Mutational analysis of an antibody Fv against a phage gp6-like head-tail connector protein

The starting design is an antibody Fv that sits against helices and an adjoining loop of a phage gp6-like head-tail connector protein from Ligilactobacillus, mainly through its light chain. All structures here are predicted, and every binding outcome is inferred from them rather than measured.

Target sequence: MANLADLKLSLRLDGDTDDALLKGYLATAESYIKNAVAEDAPDDFWTRVDVNDLANTATLALAATYYNNRQVVTTTTVNPIDLTLSAIIGTLRGKYSRYQEEASADG

Starting design: VH: EVQLLESGGGLVQPGGSLRLSCAASGFTFDDYEMSWVRQAPGKGLEWVSSIIVSGGITYYADSVKGRFTISRDNSKNTLYLQMNSLRAEDTAVYYCARVPSERRYGGAHLDVWGQGTTVTVSS VL: QAVLTQPASLSASPGASASLTCTLRSGINVGKYFIYWYQQKPGSPPQYLLRYYSDSMKQQGSGVPSRFSGSKDASANAGILLISGLQSEDEADYYCMILQSYARVFGGGTKLTVL

Modelled complex:
Amino acid sequence: MANLADLKLSLRLDGDTDDALLKGYLATAESYIKNAVAEDAPDDFWTRVDVNDLANTATLALAATYYNNRQVVTTTTVNPIDLTLSAIIGTLRGKYSRYQEEASADG
Amino acid sequence: EVQLLESGGGLVQPGGSLRLSCAASGFTFDDYEMSWVRQAPGKGLEWVSSIIVSGGITYYADSVKGRFTISRDNSKNTLYLQMNSLRAEDTAVYYCARVPSERRYGGAHLDVWGQGTTVTVSS
Amino acid sequence: QAVLTQPASLSASPGASASLTCTLRSGINVGKYFIYWYQQKPGSPPQYLLRYYSDSMKQQGSGVPSRFSGSKDASANAGILLISGLQSEDEADYYCMILQSYARVFGGGTKLTVL
Repeated sequence: MANLADLKLSLRLDGDTDDALLKGYLATAESYIKNAVAEDAPDDFWTRVDVNDLANTATLALAATYYNNRQVVTTTTVNPIDLTLSAIIGTLRGKYSRYQEEASADG
Repeated sequence: EVQLLESGGGLVQPGGSLRLSCAASGFTFDDYEMSWVRQAPGKGLEWVSSIIVSGGITYYADSVKGRFTISRDNSKNTLYLQMNSLRAEDTAVYYCARVPSERRYGGAHLDVWGQGTTVTVSS
Repeated sequence: QAVLTQPASLSASPGASASLTCTLRSGINVGKYFIYWYQQKPGSPPQYLLRYYSDSMKQQGSGVPSRFSGSKDASANAGILLISGLQSEDEADYYCMILQSYARVFGGGTKLTVL
């Protein structure tokens, strides 16, 4: 899963001053991404390597956006980050639909 | 026929080292995540380690972190477990097990098991 | 406290049903996990039986009879393996498992005796 060290690296932060704030943004972003993909997906889905890589990318991007706009929790403007986030969520939704089909198939 | 065959078990003193091998046949080894699971005499199952298809990501139980190293050689269809700093509580039958391909079954279960190889750590 | 708790033993008569429970530790919600079940007979490796998440997300292992089925009891925070029409060959050890993050966690196992 996305972690604080990776978020700080993406924001080019060297100190620990904002660690509590960054952890909050990371948790909020992770919750947003997971809920946008599926209401109640099993933990098994999120730990698949291809799913995890995409989810972490989206979570880090969203958490970084929260930090950079910490006076405003949401963005109302469409920009390359927002379009990229939508594409990742769409890809993850497609992967979840396929996962559900495979998870209900007799083996 | 899909088969997993473990080897390399034996008797070793505490603090010693041992390398287990698991030869895979009857399937495309490169497409499957692999695991080691152990079972102490008269006890239940304990997951030890897993490795993804490429070998680039490995996972370990807390009880073995820093002492055991899982690896694979896809060109030889072989899974390995290097066990260092062995302790008496590592005494068990060690099973090699296969995780089904995500594209076909979508699960985290262990669908094919070897017969196991016995490791005894005794002073 | 163990992550998964199973009773050590269970006995049932041939032709009856057995309900094997796998209780998750407080703070781990059974509703969020696939519950995986394995059978192990003496002298043999374990064999995968089935997994259950919900009625729409479940899977029977290859060659596993339909008299084996999975379910959950949310009020008990437990996964359940139901074996109906018990046969003498069902006498075995049964393990539940979950994937918690990247770790496979097994229950302690239940020895089923068919008397």

Numbering is sequential along each chain, not by an antibody scheme. Binder residues carry the prefix VH or VL, and all others belong to the target.

The VL loops surround an acidic stretch of the target, D40 to D44. VL K32 and VL Y53 engage D40, VL Y33 lies against D43, and VL Y36 hydrogen-bonds to D44. VL F34 reaches from this stretch to the helix bearing Y99 and A103, while VH E102 forms a salt bridge with R48. Each design is made from, and compared with, the best so far, termed the baseline.

1. VH A108S is predicted to be about equivalent to the baseline in binding. Alanine and serine both only graze D44, so the added hydroxyl finds no steady partner. Elsewhere, VL R51 gains a hydrogen bond to the A103 backbone, and VL S101 loses its bond to D43. The baseline is unchanged.

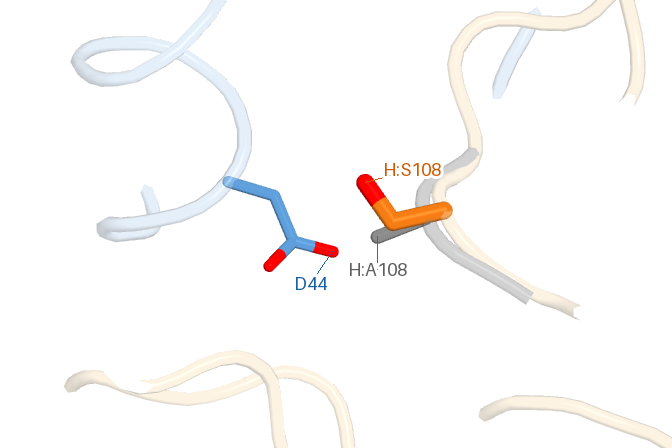
VH A108S beside target D44, with the old side chain in gray, the new one in orange and target residues in blue. Throughout, dashed lines are the polar contacts of just the one model drawn; the text follows the consensus of the predictions, so the two can differ.

2. For VH R104Q, VH Y105R and VL K58I together, the computed change in binding is a decrease. In the baseline, VH R104 has no stable contact, VH Y105 rests on G107, and VL K58 shares a backbone hydrogen bond with A103. The variant cannot be placed reliably on the target, and no single mutation can be blamed. None is kept.

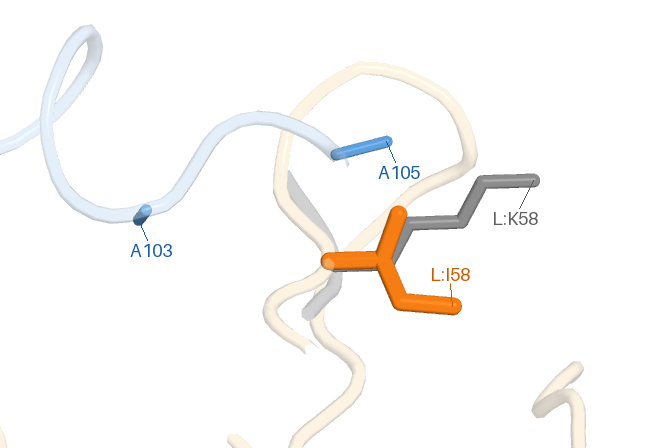
VL K58I near target A103 and A105.

3. In models of the complex, the VL K32V variant binds far less favorably than the baseline and is discarded. The lysine forms a salt bridge with D40 and a backbone hydrogen bond with D43, whereas the variant has no dependable binding mode. A short, uncharged valine cannot pair with the carboxylate, and its branching may also disturb the loop.

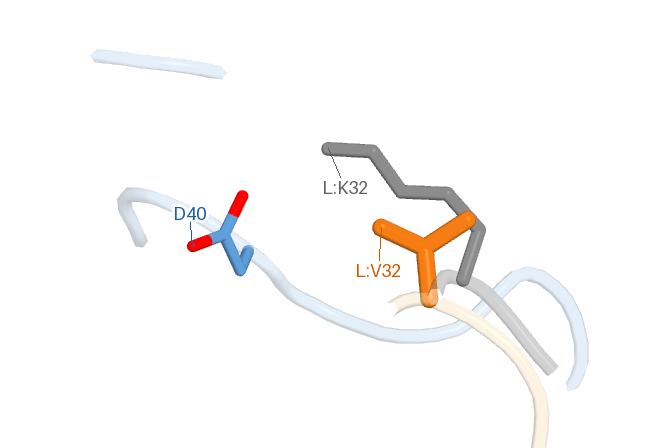
VL K32V near target D40.

4. For predicted binding, VL M57I is very harmful and is not retained. The methionine lies against P42 and Q100, and with isoleucine the position of the Fv becomes uncertain. Since both are hydrophobic, shape is the likelier cause: a flexible chain may fit where a β-branched one cannot.

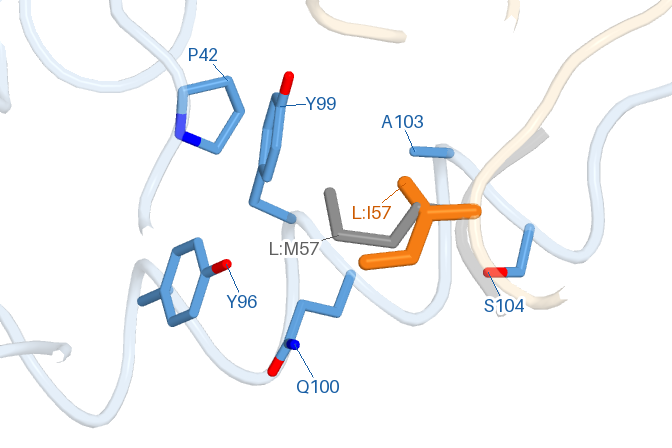
VL M57I among target residues including P42, Q100 and A103.

5. Against the baseline, VL Y53D gives much weaker modelled binding and is dropped. The tyrosine covers P42 and hydrogen-bonds to both the backbone and side chain of D40. No reliable complex emerges with aspartate, plausibly because it removes the ring and brings a negative charge toward D40.

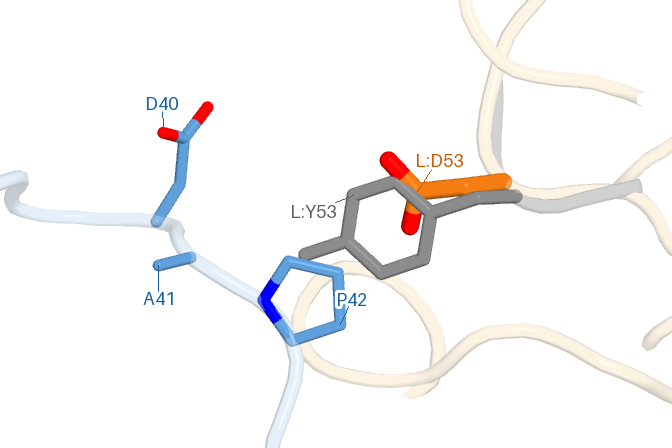
VL Y53D beside target D40, A41 and P42.

6. For VL K58S, the predicted change in binding is essentially none. The backbone hydrogen bond with A103 gives way to glancing contact with A103 and S104, and VL F34 loses its packing against A103. Neither lost contact appears essential. The baseline keeps its lysine.

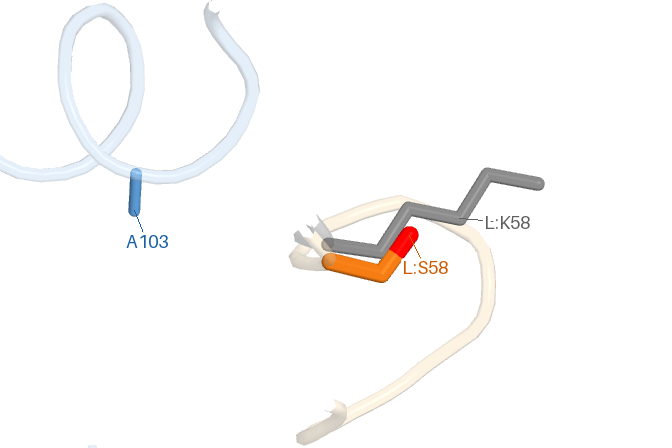
VL K58S near target A103.

7. In the computed complex, the variant combining VH E102H, VH Y105F and VL R51M binds far less favorably than the baseline and is set aside. Beforehand, VH E102 pairs with R48 despite the nearby like charge of D50, VH Y105 touches G107, and the framework residue VL R51 skims target E102 and A103. Losing the salt bridge may contribute, but the variant has no trustworthy placement and the mutations cannot be separated.

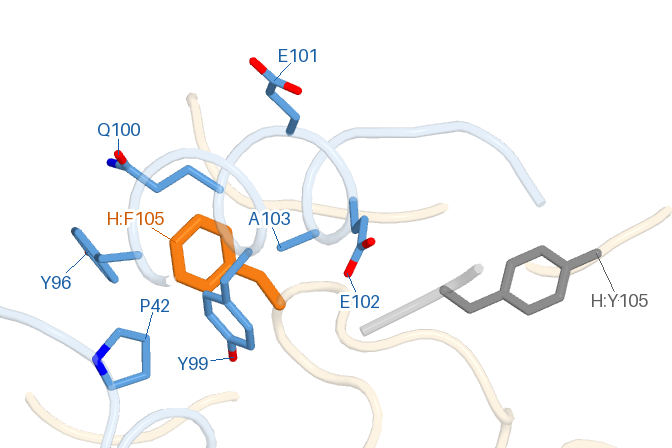
VH Y105F, with the variant superimposed on the earlier design's pose, near target Y99, E102 and A103.

8. VL Y102F is predicted to be beneficial for binding and enters the baseline. Tyrosine rests on T47 and hydrogen-bonds to N52, whereas phenylalanine packs against both. The hydrogen bond may not repay the cost of stripping water from the hydroxyl.

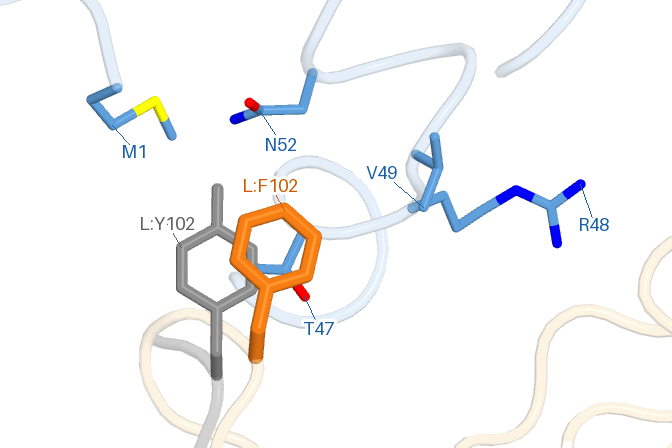
VL Y102F near target T47, R48 and N52.

9. Relative to this baseline, VL F102H is weaker in predicted binding. Histidine keeps the contact with T47 but loses N52. The VL K32 salt bridge with D40, absent from the current baseline model, reappears without offsetting the loss. The site seems to prefer a nonpolar ring, and phenylalanine stays.

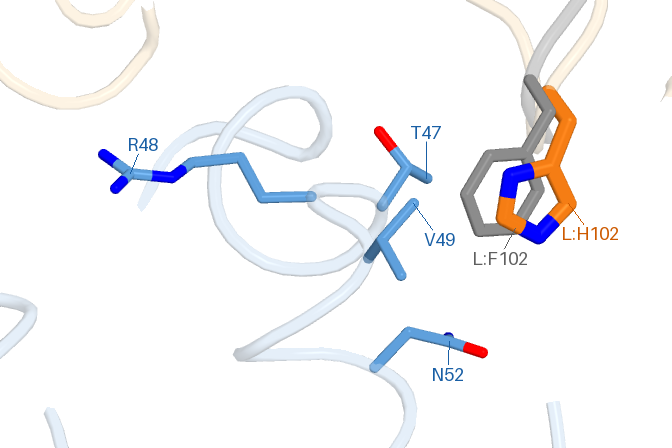
VL F102H near target T47, V49 and N52.

10. The computed change in binding for VL Y53F is negligible. The ring stays on P42 but loses the hydrogen bond to the D40 backbone, while VH Y105 gains contact with A103 and VL K32 regains its salt bridge. Read alongside the aspartate variant, this suggests that the ring matters more than the hydroxyl. The mutation is not carried forward.

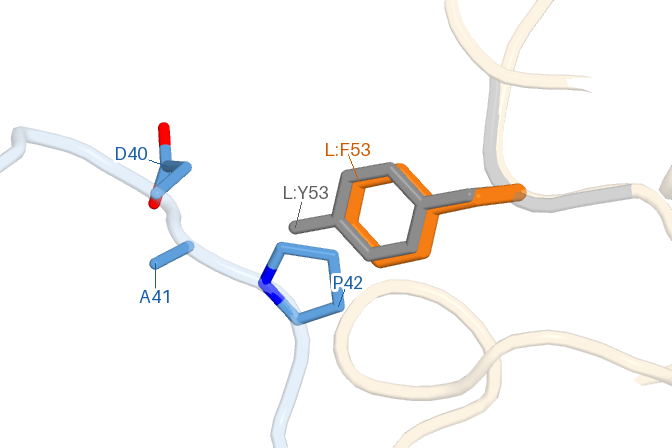
VL Y53F beside target D40, A41 and P42.

11. When modelled with the target, the variant carrying VH A108S, VL Y53H and VL Q100H binds more favorably than the baseline and replaces it. VH S108 now hydrogen-bonds to D44, which alanine scarcely reaches. VL H53 preserves the contacts with P42 and the D40 backbone, and VL H100, like glutamine, only brushes D43. The new bond may help, but VH A108S alone makes little difference in design 1, so the gain belongs to the combination.

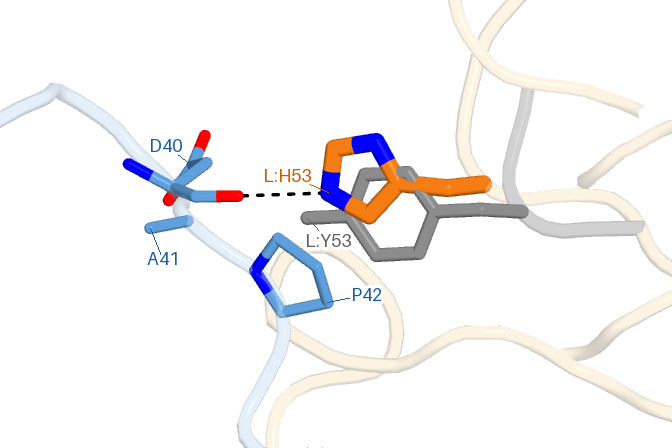
VL Y53H beside target D40, A41 and P42.

12. Together, VH G56D, VL H100Q and VL F102Y are very harmful to predicted binding and are rejected. Neither VH G56 nor VH D56 contacts the target steadily, VL Q100 remains marginal at D43, and VL Y102 trades packing on N52 for a hydrogen bond. Elsewhere, VH Y105 leaves target E102, and VL K32 loses its backbone bond with D43. Reversing design 8 probably costs something, but the local contacts do not explain so large a drop.

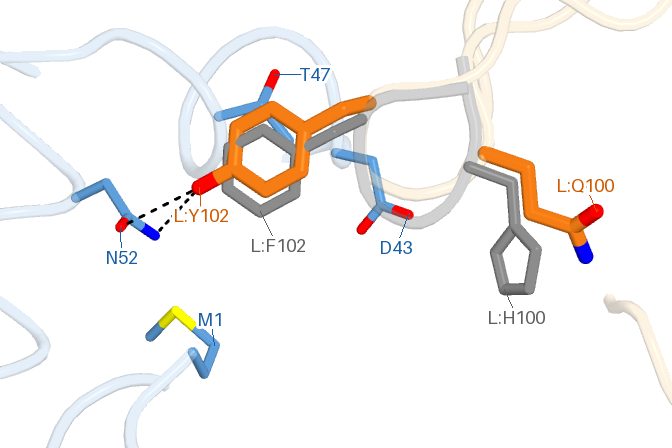
VL F102Y and VL H100Q near target D43, T47 and N52.

13. Compared with the baseline, VH Y105W is predicted to bind more strongly and is adopted. Tyrosine touches target Y99 and E102. Tryptophan keeps both, extends to D44, R48 and A103, and adds a backbone hydrogen bond to E102, against which VH R104 now also settles. The larger indole seems to span the space between the acidic stretch and the helix.

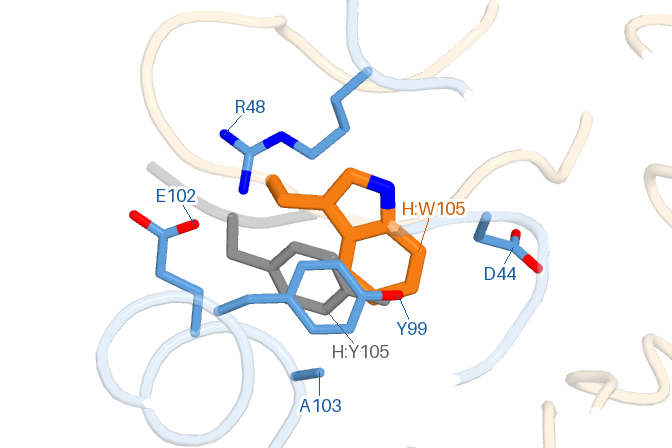
VH Y105W among target D44, R48, Y99, E102 and A103.

14. For VL F34P, the expected change in binding is a large decrease, and the baseline stands. Proline retains P42 and D44 but lacks the reach of phenylalanine to Y99 and A103. VH R104 also parts from target E102, VH W105 leaves D44, and VL H53 loses its bond to the D40 backbone. The missing ring, or the constraint proline places on the loop, may shift the wider interface.

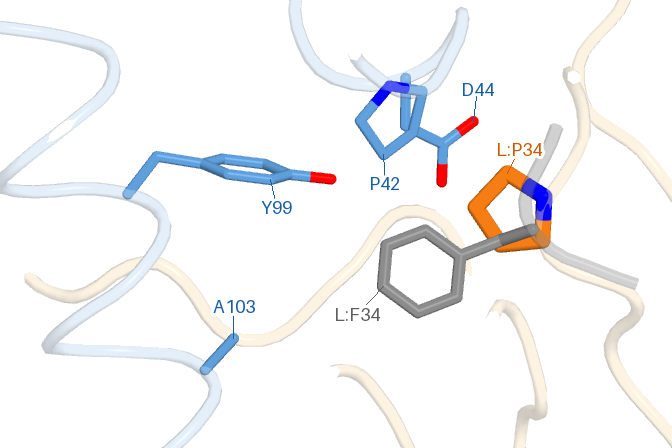
VL F34P among target P42, D44, Y99 and A103.

Design 13 is the best overall, with a confidently modelled interface and far better predicted binding than the start. It carries VH Y105W, VH A108S, VL Y53H, VL Q100H and VL Y102F.

Final design: VH: EVQLLESGGGLVQPGGSLRLSCAASGFTFDDYEMSWVRQAPGKGLEWVSSIIVSGGITYYADSVKGRFTISRDNSKNTLYLQMNSLRAEDTAVYYCARVPSERRWGGSHLDVWGQGTTVTVSS VL: QAVLTQPASLSASPGASASLTCTLRSGINVGKYFIYWYQQKPGSPPQYLLRYHSDSMKQQGSGVPSRFSGSKDASANAGILLISGLQSEDEADYYCMILHSFARVFGGGTKLTVL

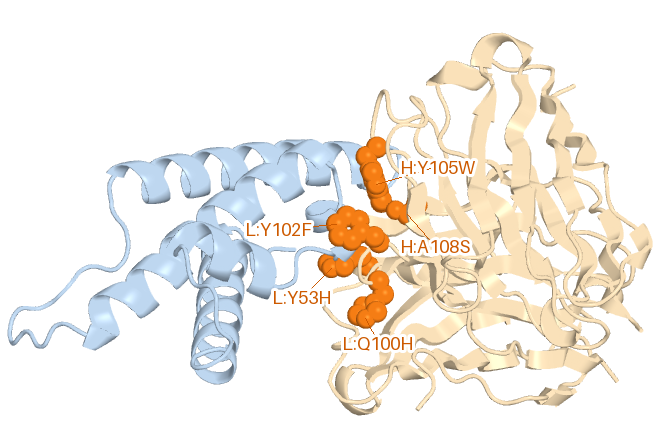
The final complex, with the target in pale blue, the binder in pale orange and side chains that differ from the start as orange spheres.

The predictions favor a binder that links the target's D40 to D44 stretch with its Y99 to A103 helix through large aromatic side chains, VL F34 and VH W105. They also favor a nonpolar ring at VL 102 against T47, a flexible methionine at VL 57, and a ring at VL 53 over P42. The acidic residues are met by a positive charge, VL K32, and by hydrogen-bond donors, VL Y36 and VH S108, although the serine accompanies a gain only in combination. The models argue against an acid at VL 53, proline at VL 34, the more polar rings at VL 102, and the β-branched replacements tried at VL 32 and VL 57.